The target is an ArsR-type helix-turn-helix protein from the FCB group of bacteria, and the binder is an 89-residue minibinder.

Target sequence: MRSVEEQCRILKAIGHPYRMEIILGLKKDGCSVTAIQKKLGIPQPTISHHLMVLKNLGILRNRRVGKKICYCVEMEEIKEILKLLAGD

Starting binder: GEEVVILKGKRYELEKIKFRKYKFGEDKIWVSEDEFGLQIFIQEDENESYALDKKKIEENIYKIIIDDEEYELEFLDENKDIIKLRKLN

The two are predicted to dock like this:
């Protein structure tokens, strides 16, 4: 069970426009951030930073596949929140 | 054998994220920091970068893996302008 403090950090993390767009894009496509980065038009170091923030909070999981790192949304609570926000 | 290098970082700040970039041969080591803490990642090419597997050892020391080799990264100053990078065997 997550502490109130950890819950707040998770909500603050997803309350960022870039991180929300990353999460939404990965939920739809699952693995690669290339399309998301192109859509957002942000520098590679910036998207890498945001991905690590989300990974370290347990929102995303990553896996090395060859020379590439693939990300997917792991936290079930986030998936449920996205369904609620989308009106589904 | 063991190899030690001292690297000076270049500072960047974008969207409230403090970046430090350190040239390491043909690679770039990035350190970024915001309210969520510190991240370390490597950029091997202009078009390719990836987050490093890292483990915090002490407040200013991290173990990282670059190309399947382990390194100890130590911040030598409070502003993180200078790092000591030591290859582990």
């Amino acid at each position: 069970m997550r502490s109130v403090e950890e819950q707040c950090r998770i909500l603050k993390a997803i309350g960022h426009p870039y991180r929300m767009e990353i999460i939404l894009g990965l939920k739809k496509d699952g693995c690669s951030v290339t399309a998301i980065q192109k859509k957002l038009g942000i520098p590679q170091p910036t998207i890498s930073h945001h991905l690590m923030v989300l990974k370290n909070l347990g929102i995303l999981r990553n896996r090395r596949v060859g020379k590439k790192i693939c990300y997917c949304v792991e936290m079930e609570e986030i998936k449920e929140i996205l369904k609620l926000l989308a009106g589904d | 054998g063991e190899e030690v290098v001292i690297l000076k970082g270049k500072r960047y700040e974008l969207e409230k994220i403090k970046f430090r970039k350190y040239k390491f041969g043909e690679d770039k080591i990035w350190v970024s920091e915001d309210e969520f803490g510190l991240q370390i990642f490597i950029q091997e090419d202009e078009n390719e970068s990836y987050a490093l597997d890292k483990k915090k050892i002490e407040e200013n020391i991290y173990k990282i893996i670059i190309d399947d080799e382990e390194y100890e990264l130590e911040f030598l100053d409070e502003n993180k302008d200078i790092i000591k990078l030591r290859k582990l065997n």

The site is largely helical, centred on the target's stretch from Q44 to L57, with R9, K12, A13, Y18 and R19 from earlier in the chain and I69 on a strand. The binder meets it with strands and loops. Every structure and outcome here is a prediction, with no measurement of affinity behind it. Each step makes swaps in the parent sequence, the best design so far, and is compared with it.

What does G9->A/E15->N do? Both are binder loop positions: G9 has no lasting contact, while E15 lies against the target's Y18 and hydrogen-bonds to it. Computed binding goes up, and this becomes the parent sequence. The shorter, neutral N15 hydrogen-bonds to the target's T46 instead, and binder L14 shifts from target P43 to P45. A9 stays out of contact, so N15 is the likelier contributor, though the swaps are not separated.

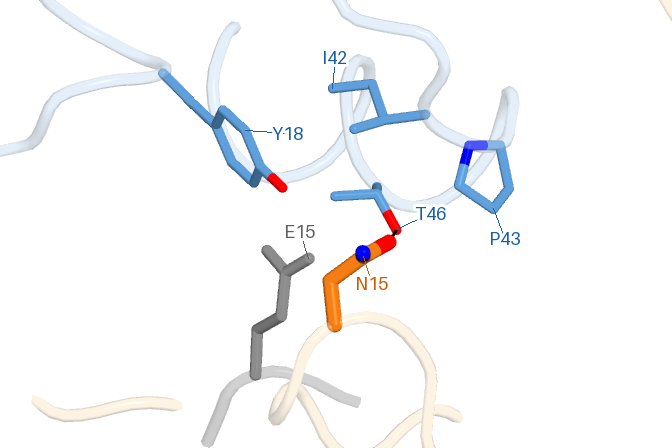
E15->N beside target Y18, P43 and T46, with the old side chain gray, the new one orange and target residues blue. Dashes in these pictures mark polar contacts in a single prediction; a bond that most other predictions lack is treated as absent in the text.

How about N15->L/I17->H/E46->S? N15 bonds to target T46, I17 rests on target H49 from a strand, and E46 is a loop residue without a steady partner. The variant is a poorer predicted binder. L15 turns to the target's Y18, I42 and P43, and H17 still meets H49. Perhaps the lost hydrogen bond and the more polar side chain at 17 outweigh the new packing.

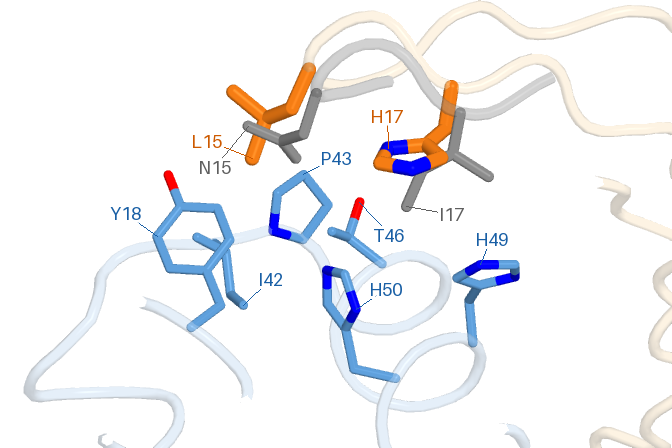
N15->L/I17->H with target Y18, I42, P43, T46 and H49.

What happens with F19->Y/E44->D? On the binder's strands, F19 covers target P45 and H49, and E44 forms a salt bridge with target R64. The pair is computed to be unfavorable. Y19 hydrogen-bonds to target T46 but leaves H49, and N15 loses T46. The shorter D44 gives up the salt bridge and only grazes target K67. Either loss could be responsible.

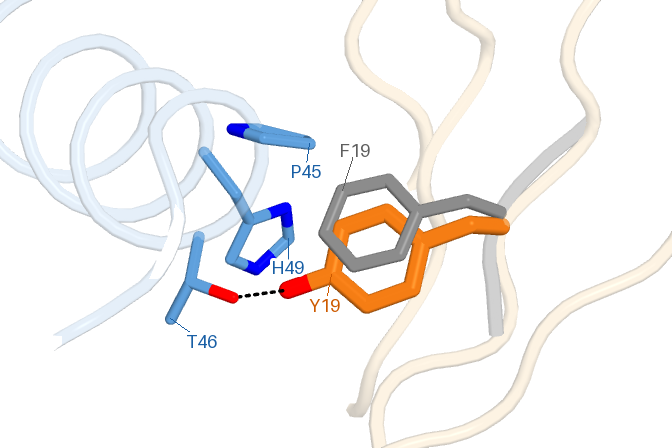
F19->Y with target P45, T46 and H49.

And F19->L/K54->V? This replaces the same ring over target P45 and H49, along with a loop lysine that has no regular contact. Computed binding is about unchanged, and the parent sequence stays. L19 hardly reaches P45 and N15 lets go of target T46, but binder F41 now touches H49, which may compensate. Evidently neither the ring at 19 nor the T46 bond is indispensable.

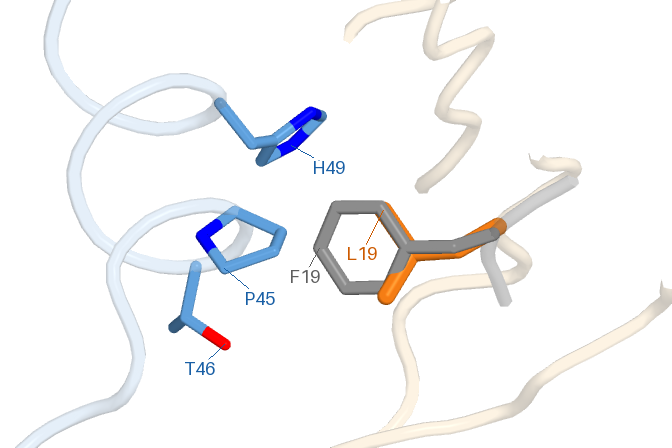
F19->L with target P45, T46 and H49.

Where does F41->A/E48->R lead? Both are strand residues, with F41 lying on target P45 and S48, and E48 hydrogen-bonding to target T34. This version scores below the parent sequence. A41 scarcely meets S48, and R48 only brushes target Q44 and K67. Alanine probably leaves a gap, while arginine brings positive charge to an already basic edge of the target.

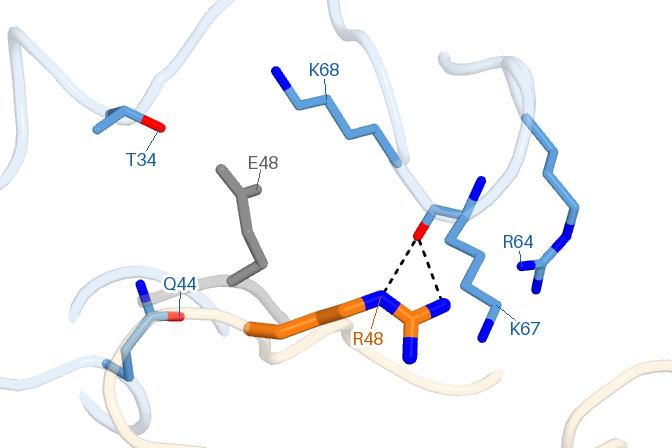
E48->R with target T34, Q44, R64 and K67.

What follows from N15->E/N47->D/A51->P? N15 bonds to target T46, loop residue N47 skims target Q44, and strand residue A51 sits against target M52. Predicted binding holds roughly level, and the swaps are not kept. E15 returns to target Y18, while D47 and P51 keep their predecessors' contacts. Since undoing the earlier swap at 15 costs nothing evident here, any advantage of asparagine may depend on context.

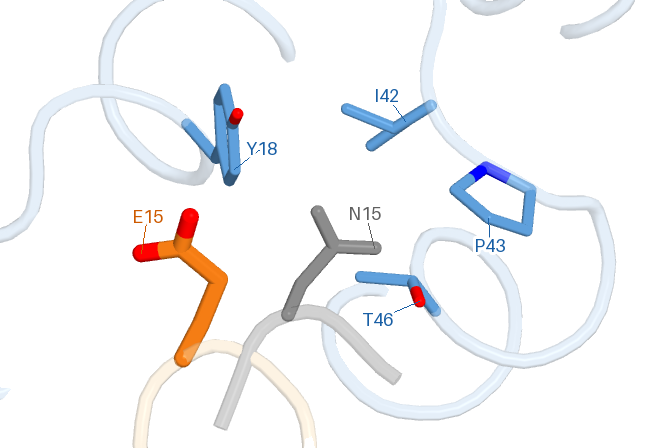
N15->E with target Y18, P43 and T46.

How does F19->S/E48->Y fare? It changes the ring covering target P45 and H49 and the glutamate bonded to target T34. Computed binding goes down sharply. S19 has no stable contact, Y48 leans on target K68, and N15 loses target T46. Leucine was tolerated at 19 with little contact, so the trouble may be serine's lack of hydrophobic bulk, the missing glutamate at 48, or both.

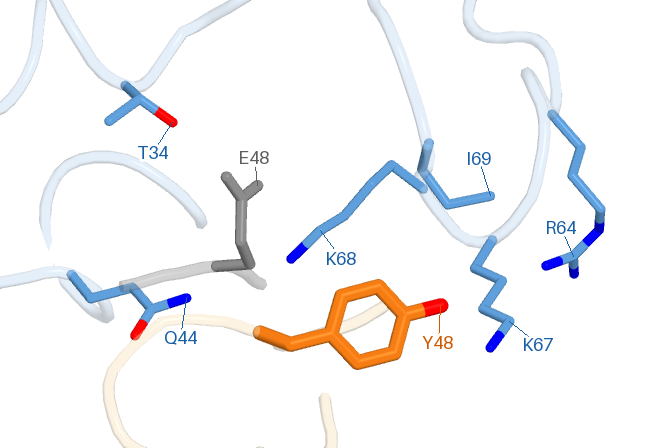
E48->Y with target T34, K67 and K68.

What of W30->Y/Y50->F? These strand aromatics rest on the target, W30 on P45 and Y50 on K68 and I69. The design scores about level with the parent sequence, which is retained. Y30 still covers P45 and F50 still covers I69, although the K68 contact and N15's hydrogen bond disappear. Another ring seems able to do much the same job at each position.

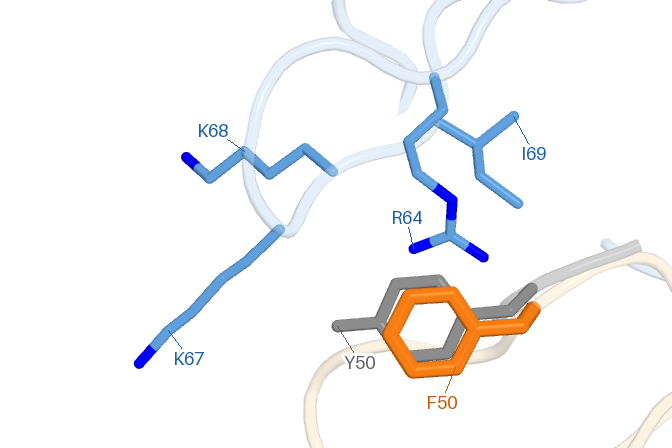
Y50->F with target K67, K68 and I69.

What comes of F36->E/Q39->M/Y50->Q? From a loop, F36 nestles among target R9, K12, A13, R19, V53 and L57. Strand residue Q39 touches target M52 and hydrogen-bonds to N56, and Y50 lies on target K68 and I69. The combination is computed to be unfavorable. E36 forms a salt bridge with R19 but otherwise keeps only V53. M39 spreads over target H49, M52 and V53, and Q50 bonds to target R64 while retaining I69. The new polar links probably cannot repay the loss of the rings, particularly the well-enclosed F36.

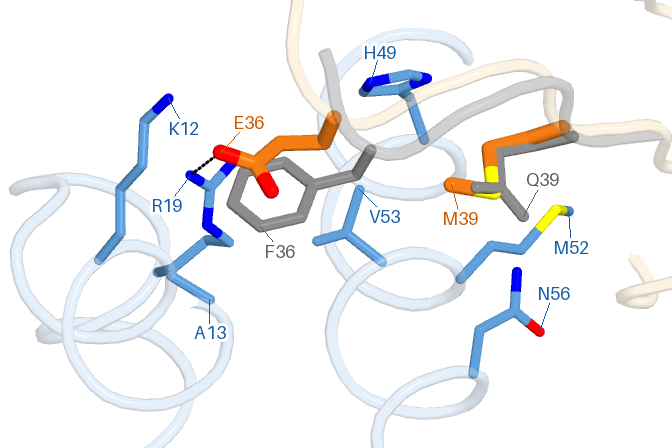
F36->E/Q39->M with target A13, R19, H49, M52, V53 and N56.

What is the effect of D34->N/S49->H? On the binder's strands, D34 hydrogen-bonds to target H49, while S49 touches target Q44 and bonds to S48. Computed binding hardly moves, so the parent sequence stands. N34 preserves the bond, suggesting that no charge is needed there. The binder's new histidine bonds to Q44 and lies along target P45 and S48, and binder N47 adds a backbone bond to Q44, all without a net gain.

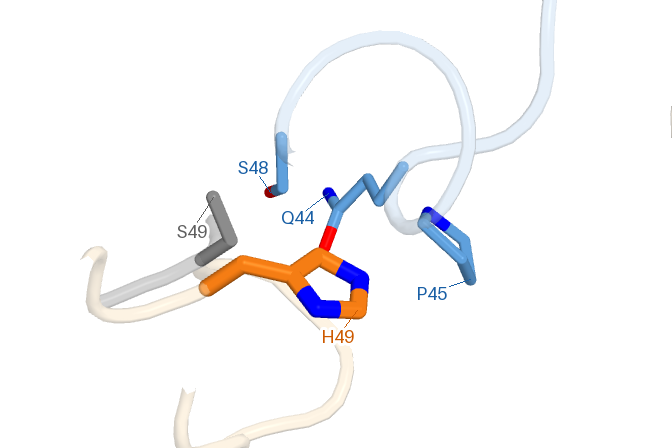
S49->H with target Q44, P45 and S48.

How do things stand with L14->V/S32->H/Y50->E? These strand residues each meet the target: L14 at P45, S32 through a hydrogen bond to H49, and Y50 at K68 and I69. The result is a much poorer predicted binder. No reliable complex emerges, so new contacts cannot be read. Histidine may crowd the space serine fitted, and the other swaps remove hydrophobic surface, but the blame cannot be divided.

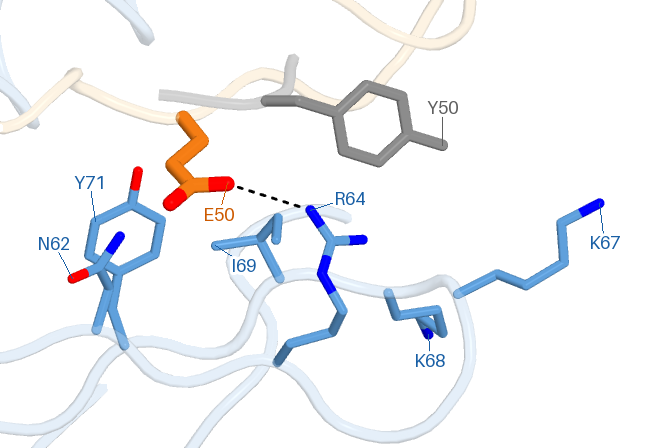
Y50->E with target R64, K68 and I69.

What about F41->P/A51->P? F41 covers target P45 and S48, and A51 meets target M52. The pair scores far below the parent sequence, and its placement on the target is uncertain. Proline at 51 was tolerated earlier, which points to position 41 or to the combination. Proline lacks the backbone NH used in strand pairing, so it may disturb the sheet as well as remove the ring.

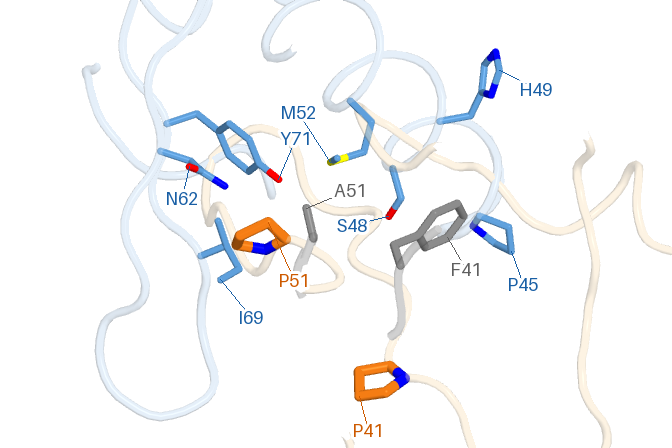
F41->P/A51->P laid onto the parent sequence's pose, with target P45, S48 and M52.

What does N15->D/S32->N bring? N15 hydrogen-bonds to target T46, and S32 to target H49. Computed binding goes down. Both replacements keep those bonds, so the direct contacts do not explain it. Nearby, binder Q39 trades target N56 for H49, D34 packs less against H49, and F36 loses target R9, hinting that the larger residue at 32 unsettles its neighbors.

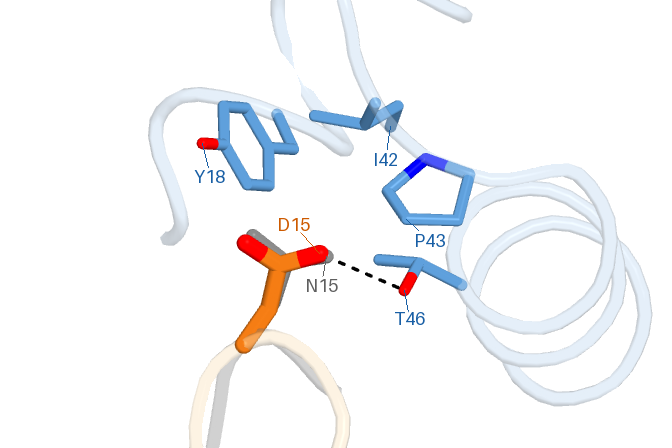
N15->D with target Y18, P43 and T46.

How is N15->F/I17->Y/Y50->W received? The outgoing residues touch the target at T46, at H49, and at K68 and I69, respectively. This set is computed to be strongly unfavorable. F15 moves to target I42 and P43, Y17 reaches T46, H49 and H50 and bonds to target H16, and W50 keeps only I69. Contacts remain plentiful and do not account for so large a drop, though the bigger rings may fit awkwardly together.

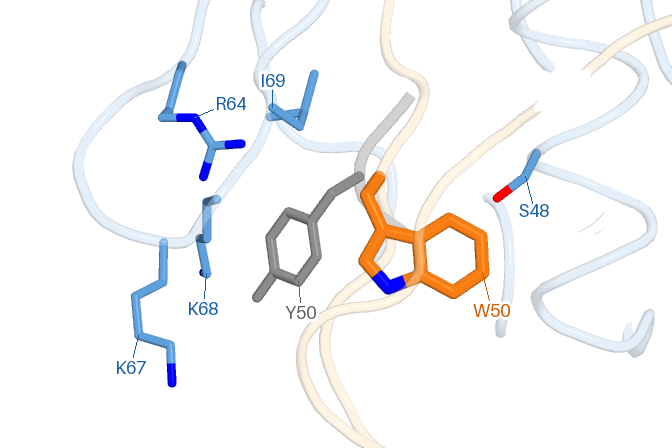
Y50->W with target R64, K68 and I69.

And N15->Y/F19->I/F36->L? N15 bonds to target T46, F19 covers target P45 and H49, and F36 fills the patch around target A13, V53 and L57. Computed binding falls steeply, with no trustworthy arrangement of the two chains. Leucine may underfill the patch, but a bulky residue at 15 or a differently branched one at 19 could also be responsible.

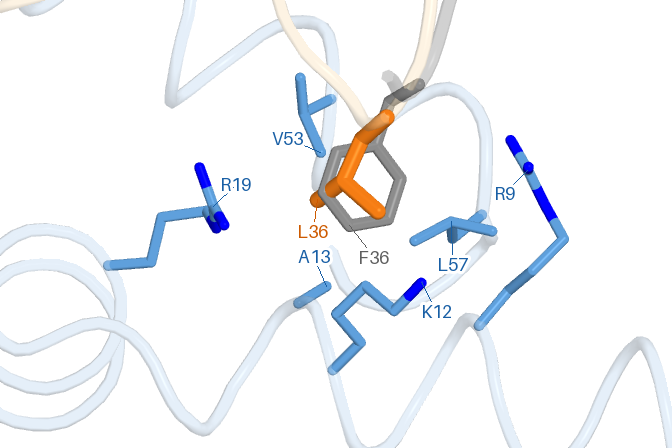
F36->L with target R9, K12, A13, R19, V53 and L57.

What results from Y12->I/Q39->F/F41->M? All are on strands: Y12 has no persistent contact, Q39 touches target M52 and bonds to N56, and F41 lies on target P45 and S48. This is a better predicted binder and becomes the parent sequence. F39 gives up the hydrogen bond and covers target H49, M52 and V53, while M41 settles on S48 and M52. I12 remains out of contact, and binder L14 and I17 add target P43 and T46, respectively. Hydrophobic packing around M52 is a plausible cause, although no swap is isolated, and M39 reached the same residues as F39 in a variant that scored lower.

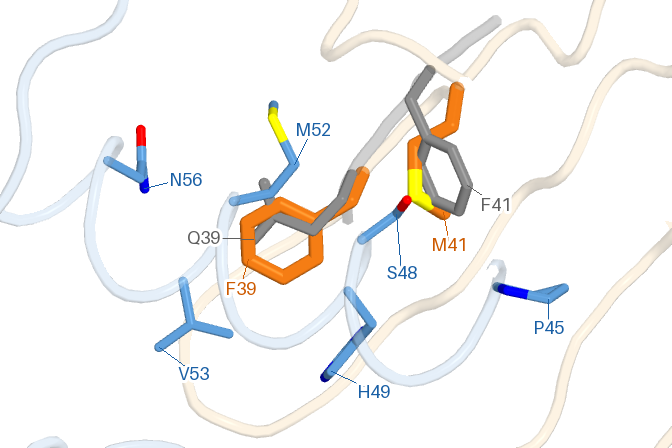
Q39->F/F41->M with target S48, H49, M52, V53 and N56.

What happens under F19->W/D34->I? F19 rests on target P45 and H49, and D34 hydrogen-bonds to that same histidine. The variant scores far below the parent sequence and yields no dependable model of the complex. Isoleucine cannot make the side-chain hydrogen bond that aspartate and asparagine both supplied, and tryptophan may be too large, so either could contribute.

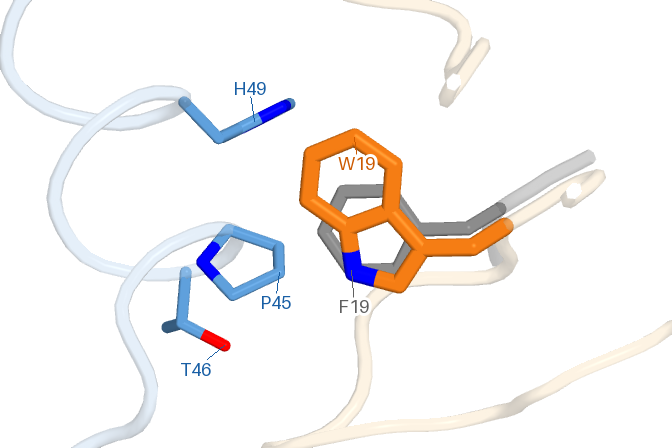
F19->W with target P45, T46 and H49.

The best design overall carries G9->A/Y12->I/E15->N/Q39->F/F41->M. It is a far better predicted binder than the start, and its interface is modelled with confidence.

Final binder: GEEVVILKAKRIELNKIKFRKYKFGEDKIWVSEDEFGLFIMIQEDENESYALDKKKIEENIYKIIIDDEEYELEFLDENKDIIKLRKLN

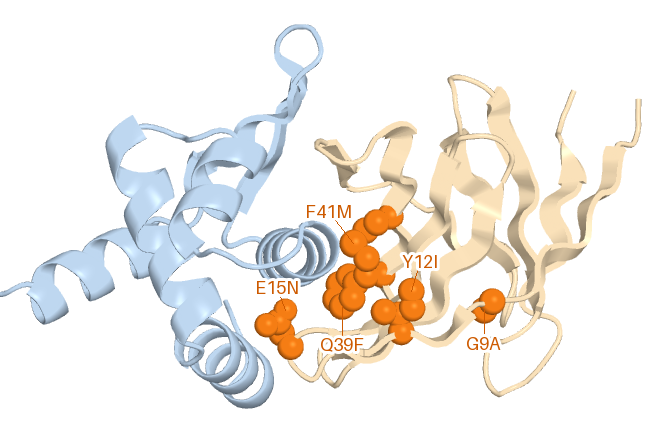
The whole final complex, with the target pale blue, the binder pale orange and side chains that differ from the start as orange spheres.

Because the swaps came in groups, the preferences for individual positions are inferences. The predictions favor hydrophobic cover along the target's helix from P45 to V53: leucine at binder position 14, isoleucine at 17, phenylalanine or leucine at 19, an aromatic at 30, and phenylalanine at 39 with methionine at 41 around target M52. They also favor phenylalanine at 36, in the patch by target A13, V53 and L57, and tyrosine or phenylalanine at 50, against target I69.

Compact polar partners suit target H49, with serine at binder position 32 and aspartate or asparagine at 34. Around them, the predictions favor asparagine or glutamate at 15 and keeping the glutamates at 44 and 48, while serine or histidine serves at 49.

The things to avoid, judging by computed binding, are large hydrophobic residues at 15, enlarging 17 or 32, straying from phenylalanine or leucine at 19, alanine or proline at 41, a nonpolar residue at 34, and exchanging the rings at 36 and 50 for polar side chains. Extra hydrogen bonds alone do not reliably improve predicted binding to this target.